The target is a YCII-related domain-containing protein from Kitasatospora.

Target sequence: MYLVHMVLVAASTREMPDRLGELISSAARPEDRLEHLSVHLSAPGRLVVGAYLLAERLEEAERRAVALCDRALSTVPELRGWRLVDAGVPLLAPFYEGLL

Starting antibody Fv, with heavy and light chains each numbered sequentially: VH: EVQLQQSGPELVQPGASVKISCKTSGYTSTSNAIHWVKQSHGKSLEWIGGIDLEDGEASYKQSFKDKATLTVDKSSSTAYMELNSLTSEDSAVYYCATSLFDYWGQGTLVTVSA VL: DILLTQSPAILSVSPGERVSFSCRASQSIRFRLHWFQQRINGSPRLLIEYASLSVSGIPSRFSGSGSGTDFTLTINSVESEDIADYYCQQSARLPLTFGSGTKLEIK

Structure prediction before any mutation:
Amino acid sequence: MYLVHMVLVAASTREMPDRLGELISSAARPEDRLEHLSVHLSAPGRLVVGAYLLAERLEEAERRAVALCDRALSTVPELRGWRLVDAGVPLLAPFYEGLL
Amino acid sequence: EVQLQQSGPELVQPGASVKISCKTSGYTSTSNAIHWVKQSHGKSLEWIGGIDLEDGEASYKQSFKDKATLTVDKSSSTAYMELNSLTSEDSAVYYCATSLFDYWGQGTLVTVSA
Amino acid sequence: DILLTQSPAILSVSPGERVSFSCRASQSIRFRLHWFQQRINGSPRLLIEYASLSVSGIPSRFSGSGSGTDFTLTINSVESEDIADYYCQQSARLPLTFGSGTKLEIK
């Protein structure tokens, strides 16, 4: 299982949509193997989304997380005005070495 | 299922304008935006621009900024592309597609006769 | 603008052979590279997204690989229905761009 952080930005006046984790999860497909999703506002107009995915390799998990985020941004009306600006494994990657 | 139904083929004179429609329907994977793509002679695919279906905001490739105008009728879920001042170089098949290009219209052939 | 260079322009193979299509980007697009199939008189059809992710409804003989600037689409055992043009497309930067395509012919 891999954790992929995604950073979304919008105008600093944009509020975080209600139930954002559920909205992003609604764009998930079975092949994404999404296990859990966390969302927090890190600054005005800046969100961090943590996606927990089952994958064979880190590269696959990262691509699946980006694909999930792009689908949510493309299909969920509440996410209009938000853009994905960064995606990757957090600096705490050593926690996953025992699982690989 | 998402479907994109385009208007039929157009045979037009040089200097005229043509307006192509793309009606979206379907349930899941509803797109927030529609892209338009030109295909000349069945070989080259070229992105023209895209339009947000909610607020009608459009973005264009620079080379099409004076050629194409994208609009939307929100009530009918129909996107439109108007091509002006047609020349033989505008003869092509034109496609609409969803934001992630996972669904495409059937294409509209535009032929500009001499 | 990001230029996508596809090679070769034409591939001619026998049924059952393995074939690979090349796409090179003029600058890094990481993995934001997608592959499309277009049969004669048809619309483009998404085959592979994000360089290597399978798409629902696409036969498993299609696979993709690469990151950065060099990308490959592979058909591990070509079938007659695979006669088509193949395009790569990038979604890393506007304007969105497509490669010039590779035509697959089957003898």
């Amino acid at each position: 299982m891999y954790l992929v952080h995604m950073v979304l930005v919008a105008a600093s006046t944009r509020e975080m949509p209600d139930r954002l984790g559920e909205l992003i999860s609604s764009a998930a497909r079975p092949e994404d193997r999404l296990e859990h999703l966390s969302v927090h506002l890190s600054a005005p107009g800046r969100l961090v989304v943590g996606a927990y995915l089952l994958a064979e390799r880190l590269e696959e998990a990262e691509r699946r997380a980006v694909a999930l985020c792009d689908r949510a941004l493309s299909t969920v009306p509440e996410l209009r005005g938000w853009r994905l600006v960064d995606a990757g494994v957090p600096l705490l990657a050593p926690f996953y070495e025992g699982l690989l | 299922e998402v479907q994109l139904q385009q208007s039929g083929p157009e045979l037009v004179q040089p200097g005229a304008s043509v307006k192509i429609s793309c009606k979206t329907s379907g349930y899941t994977s509803t797109s927030n935006a529609i892209h338009w793509v030109k295909q000349s002679h069945g070989k080259s695919l070229e992105w023209i621009g895209g339009i947000d279906l909610e607020d009608g905001e459009a973005s264009y490739k620079q080379s099409f900024k004076d050629k194409a105008t994208l609009t939307v009728d929100k009530s009918s879920s129909t996107a439109y592309m108007e091509l002006n001042s047609l020349t033989s170089e505008d003869s092509a098949v034109y496609y609409c597609a969803t934001s992630l290009f996972d669904y495409w219209g059937q294409g509209t052939l535009v032929t500009v006769s001499a | 603008d990001i230029l996508l260079t596809q090679s070769p322009a034409i591939l001619s193979v026998s049924p059952g052979e393995r074939v690979s299509f090349s796409c090179r980007a003029s600058q890094s697009i990481r993995f934001r590279l997608h592959w499309f199939q277009q049969r004669i008189n048809g619309s483009p059809r998404l085959l592979i997204e994000y360089a290597s992710l399978s798409v629902s409804g696409i036969p498993s003989r299609f696979s993709g690989s690469g990151s950065g600037t060099d990308f490959t689409l592979t058909i591990n055992s070509v079938e007659s229905e695979d006669i088509a043009d193949y395009y790569c497309q990038q979604s890393a930067r506007l304007p969105l761009t497509f490669g010039s395509g590779t035509k697959l012919e089957i003898k």

All structures and changes in binding described here are computed predictions rather than measurements.

## Design 1: light F31W

With light F31W, the predicted grip on the target loosens sharply. In the baseline, this CDR-L1 phenylalanine lies against target R63 and V66 on a helical surface. The variant has no reliable docked structure, which suggests that the larger indole ring is hard to accommodate.

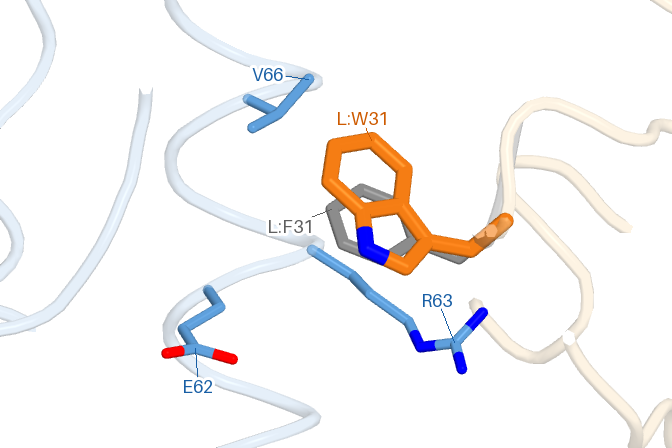
Light F31W with target E62, R63 and V66, showing the old side chain in gray, the new one in orange and target residues in blue. Only one of the repeated predictions is pictured each time, with dashes for its possible hydrogen bonds; the text goes by what most predictions agree on, which may be fewer bonds.

## Design 2: heavy T30S, S31T; light R32Y, Y50H

Calculations indicate that heavy T30S and S31T with light R32Y and Y50H strongly disfavor complex formation. The original heavy residues only graze the target, whereas light R32 forms a salt bridge with target D70 and light Y50 hydrogen-bonds to it. Disturbing both partners of D70 is a plausible cause, although no dependable complex is available to check.

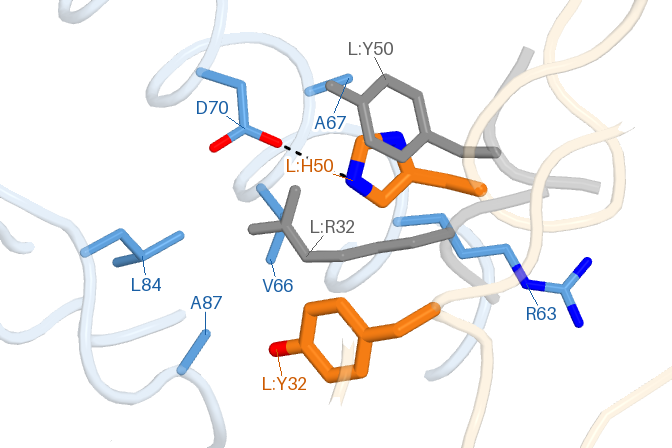
Light Y50H and R32Y with target R63, V66, A67, D70, L84 and A87.

## Design 3: light Y50K

Swapping in light Y50K is expected to leave a much weaker binder. This CDR-L2 tyrosine covers target V66, A67 and D70, and hydrogen-bonds to D70 and, through backbone, to R63. Lysine could in principle pair with D70, yet its placement remains unresolved. A flexible chain is probably a poor substitute for the broad ring.

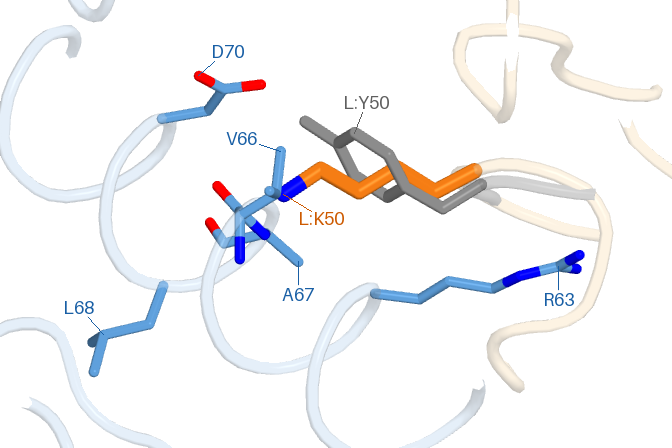
Light Y50K, overlaid on the baseline pose, with target R63, V66, A67, L68 and D70.

## Design 4: heavy S29G, E54L, S99F; light L53I

The variant carrying heavy S29G, E54L and S99F with light L53I shows greatly reduced predicted binding. In the baseline, heavy E54 rests against target R80, light L53 lies along target R63 and R64, and both serines are peripheral. Lost charge, added bulk or altered branching could each contribute, but the complex is too uncertain to separate them.

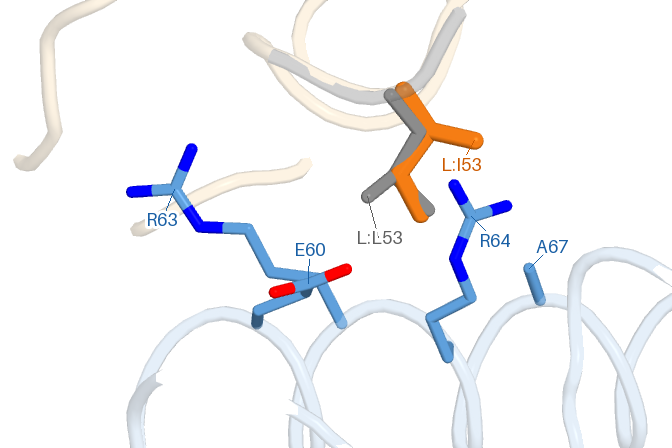
Light L53I, overlaid on the baseline pose, with target E60, R63, R64 and A67.

## Design 5: heavy E54Y; light R32H, S52Y

After heavy E54Y with light R32H and S52Y, modelled binding falls steeply, and no credible arrangement emerges. Histidine is shorter than arginine and mostly neutral, so it is unlikely to sustain the salt bridge to target D70. The tyrosines replace an acid beside target R80 and a small hydrogen-bond partner of target R63.

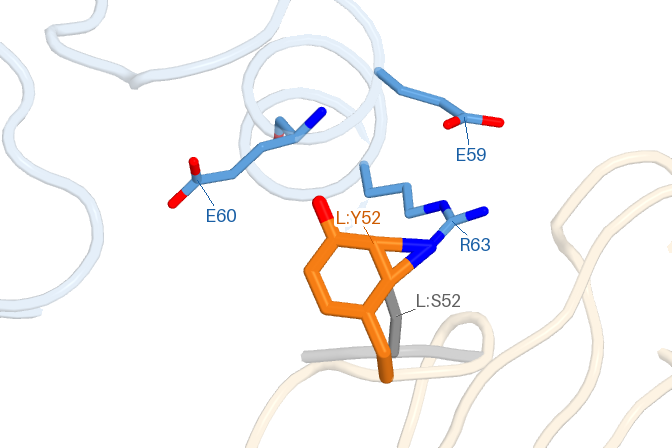
Light S52Y with target E59, E60 and R63.

## Design 6: heavy N32V, D55W; light Y50Q

Between the baseline and the variant with heavy N32V, heavy D55W and light Y50Q, the baseline is by far the better predicted binder. Valine cannot reproduce the side-chain hydrogen bonds from heavy N32 to the backbone of target L73 and S74. Tryptophan cannot form a salt bridge with target R80, and glutamine lacks the tyrosine ring. The variant cannot be placed with confidence, and blame cannot be assigned to one mutation.

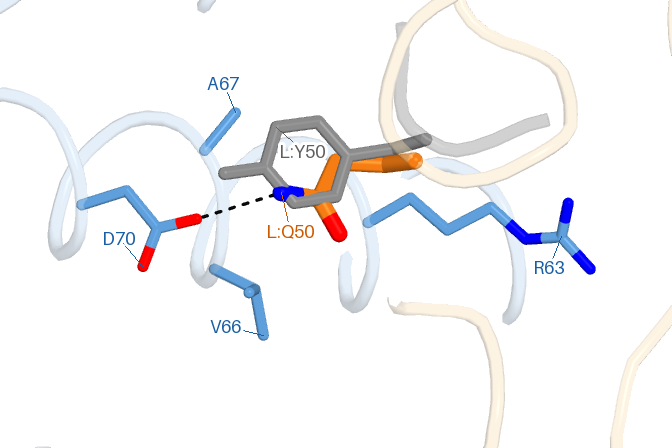
Light Y50Q with target R63, V66, A67 and D70.

## Design 7: heavy T30S, E54S; light F31Y, S56E

With heavy T30S and E54S plus light F31Y and S56E, the computed grip loosens greatly, leaving the docking uncertain. Tyrosine adds a hydroxyl to the ring beside target R63 and V66, while heavy S54 offers target R80 less surface and no charge. Light S56E also puts an acid near target E31, where repulsion is possible.

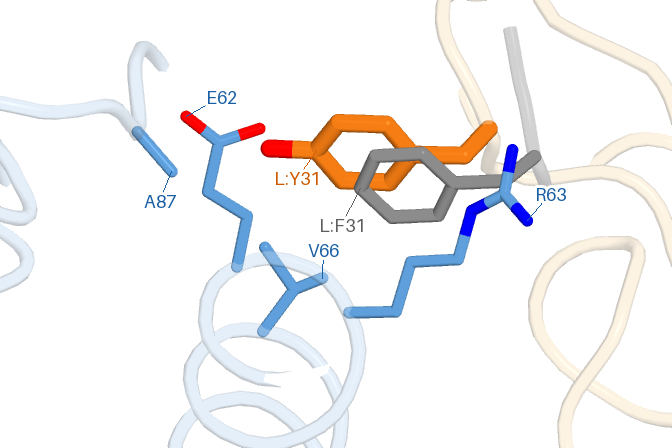
Light F31Y with target E62, R63, V66 and A87.

## Design 8: heavy D55T, S99G; light R32S

Calculations indicate that heavy D55T and S99G with light R32S weigh heavily against complex formation. The mutations remove the charges that pair heavy D55 with target R80 and light R32 with target D70. Those losses seem likelier causes than trimming heavy S99, which only brushes target S74, but no trustworthy structure confirms this.

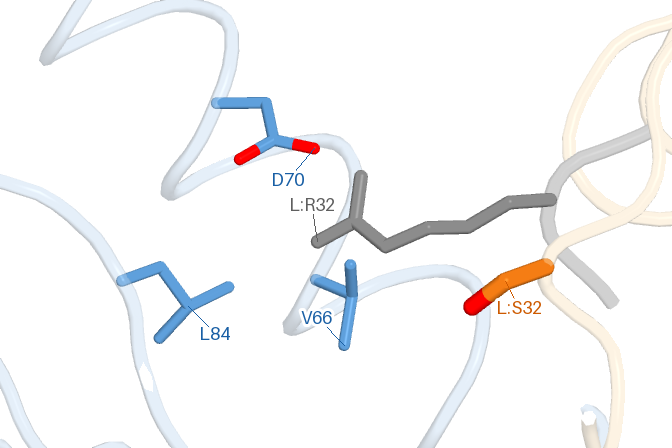
Light R32S with target V66, D70 and L84.

## Design 9: heavy D52P; light F31P, Y50N, L53S

Introducing heavy D52P with light F31P, Y50N and L53S is expected to give a far weaker binder, with no well-defined binding mode. Heavy D52 normally pairs with target R80, while the light residues cover the helical stretch from target R63 to D70. The replacements strip away charge and nonpolar surface, and the prolines may also distort their loops.

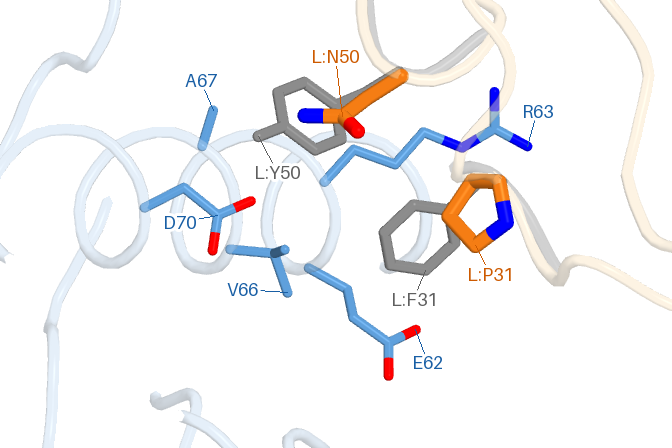
Light Y50N and F31P, overlaid on the baseline pose, with target E62, R63, V66, A67 and D70.

## Design 10: light Y50R

The light Y50R variant shows severely reduced predicted binding and does not dock convincingly. Like lysine, arginine offers a positive charge near target D70 but gives up the ring over target V66 and A67. Together, these single mutations suggest that the tyrosine's shape matters more here than charge complementarity.

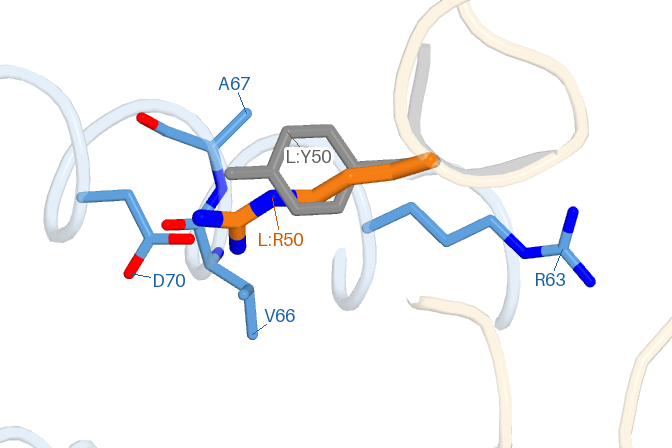
Light Y50R, overlaid on the baseline pose, with target R63, V66, A67 and D70.

## Design 11: heavy T30K, S99N, L100I; light A51L

After heavy T30K, S99N and L100I with light A51L, modelled binding declines. New contacts do form: heavy K30 meets target T75, heavy N99 hydrogen-bonds to target S74, and light L51 leans on target R63.

However, heavy L100 in CDR-H3 spans target D70, R71 and S74, whereas isoleucine retains only R71. Heavy N32 also loses its packing with target T75, and light G66 its backbone hydrogen bond to target R63. The losses apparently outweigh the gains.

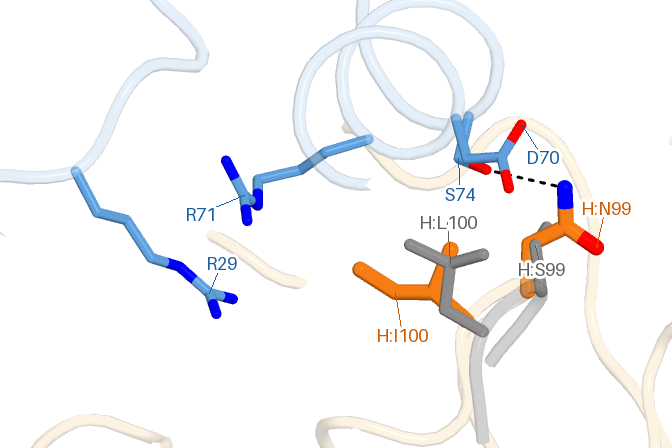
Heavy L100I and S99N with target R29, D70, R71 and S74.

## Design 12: light S52K

Of the baseline and the light S52K variant, the baseline is predicted to bind much better. The CDR-L2 serine hydrogen-bonds to target R63. The variant's position on the target is unclear, but a long, positive side chain would probably crowd or repel that arginine.

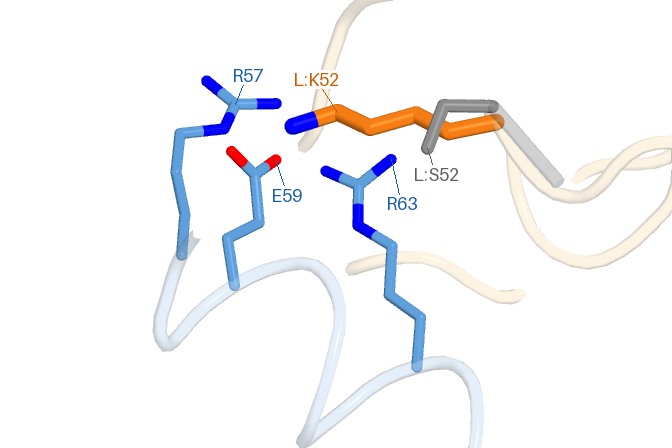
Light S52K, overlaid on the baseline pose, with target R57, E59 and R63.

## Design 13: light R30K

With light R30K, the predicted grip tightens, and this design becomes the baseline. The CDR-L1 arginine has no persistent contact with the target, and lysine keeps its charge while only skimming target A87. So faint a contact does not explain the gain.

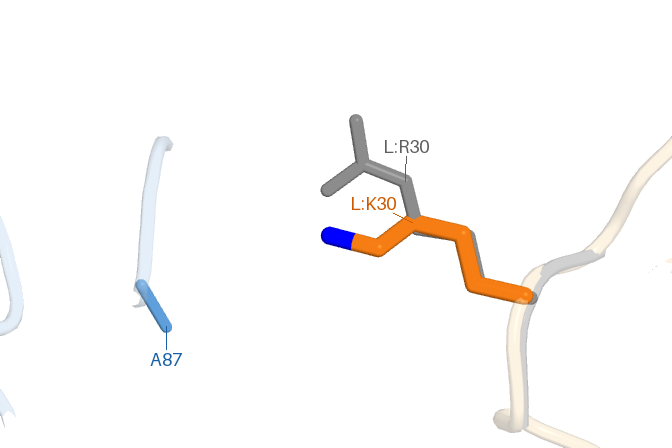
Light R30K with target A87.

## Design 14: heavy L100P

Calculations indicate that heavy L100P disfavors complex formation. Proline gives up the leucine's packing against target D70, R71 and S74. Heavy N32 also loses its side-chain hydrogen bonds to the backbone of target L73 and S74, along with its packing on S74. The leucine's reach thus appears to help seat the neighboring CDR-H1 loop as well.

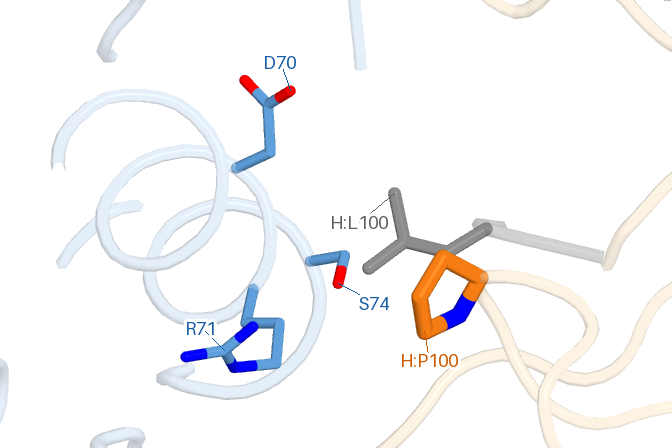
Heavy L100P with target D70, R71 and S74.

## Design 15: heavy N32L, D52Q; light A92I

Swapping in heavy N32L and D52Q with light A92I is expected to give a stronger binder, and all are carried into the baseline. Heavy L32 forgoes the asparagine's side-chain hydrogen bonds but keeps the backbone bond to target S74 and lies against target S74, T75 and P77. In CDR-L3, light I92 newly reaches target Y96 and forms a backbone hydrogen bond with target E97.

Heavy Q52 touches target R80 without a salt bridge, and heavy E57 forms one instead. Heavy E54 loses contact with R80, and light E49 loses a salt bridge to target R29. Added nonpolar packing may account for the gain, though no mutation is tested alone.

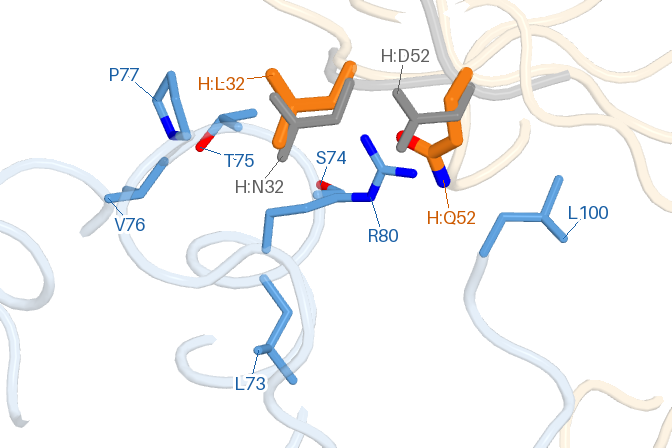
Heavy N32L and D52Q with target L73, S74, T75, V76, P77, R80 and L100.

## Design 16: heavy A33E, I34M, Q52D; light V55A

The variant with heavy A33E, I34M and Q52D plus light V55A shows improved predicted binding and becomes the baseline. Restoring heavy D52 in CDR-H2 recovers its salt bridge to target R80, while that from heavy E57 disappears. Heavy E54 again touches R80, and light E49 again pairs with target R29. The other new residues make no lasting target contact, so the aspartate is the most direct explanation, but indirect effects remain possible.

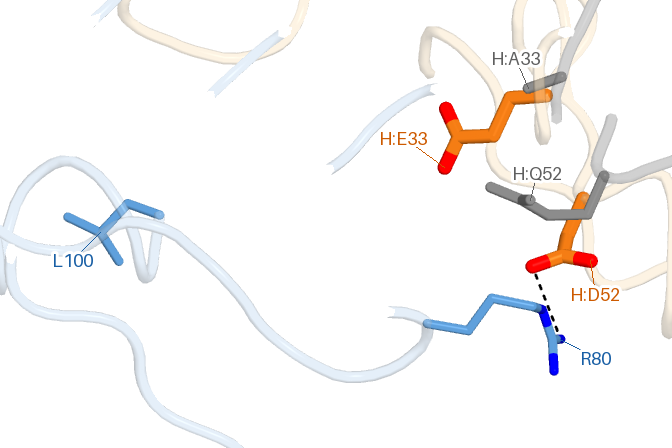
Heavy Q52D and A33E with target R80 and L100.

## Overall result and target preferences

Design 16 is the best overall, with a confidently modelled interface and far better predicted binding than the start. It carries heavy N32L, A33E and I34M and light R30K, V55A and A92I.

Its sequence: VH: EVQLQQSGPELVQPGASVKISCKTSGYTSTSLEMHWVKQSHGKSLEWIGGIDLEDGEASYKQSFKDKATLTVDKSSSTAYMELNSLTSEDSAVYYCATSLFDYWGQGTLVTVSA VL: DILLTQSPAILSVSPGERVSFSCRASQSIKFRLHWFQQRINGSPRLLIEYASLSASGIPSRFSGSGSGTDFTLTINSVESEDIADYYCQQSIRLPLTFGSGTKLEIK

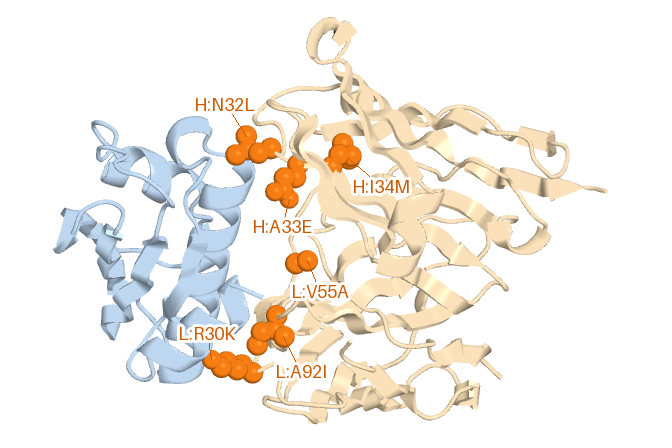
The final complex, with the target in pale blue, the binder in pale orange and side chains that differ from the start as orange spheres.

The predictions favor close packing along the target's helical surface. Light F31 and Y50 cover target R63, V66, A67 and D70, and even phenylalanine to tryptophan is poorly tolerated at light 31. Leucine suits heavy 100, against target D70, R71 and S74, and is also present at heavy 32, against target S74, T75 and P77, and at light 53, against target R63 and R64.

The favored design also complements the target's charges. Heavy D52 and D55 pair with target R80, with heavy E54 alongside. Light R32 pairs with target D70, light E49 pairs with target R29, and the small hydroxyl side chain of light S52 hydrogen-bonds to target R63.

Single mutations argue against tryptophan at light 31, lysine or arginine at light 50, lysine at light 52 and proline at heavy 100. Replacing light R32 or heavy D55 also accompanies large predicted losses, although only in combination with other mutations.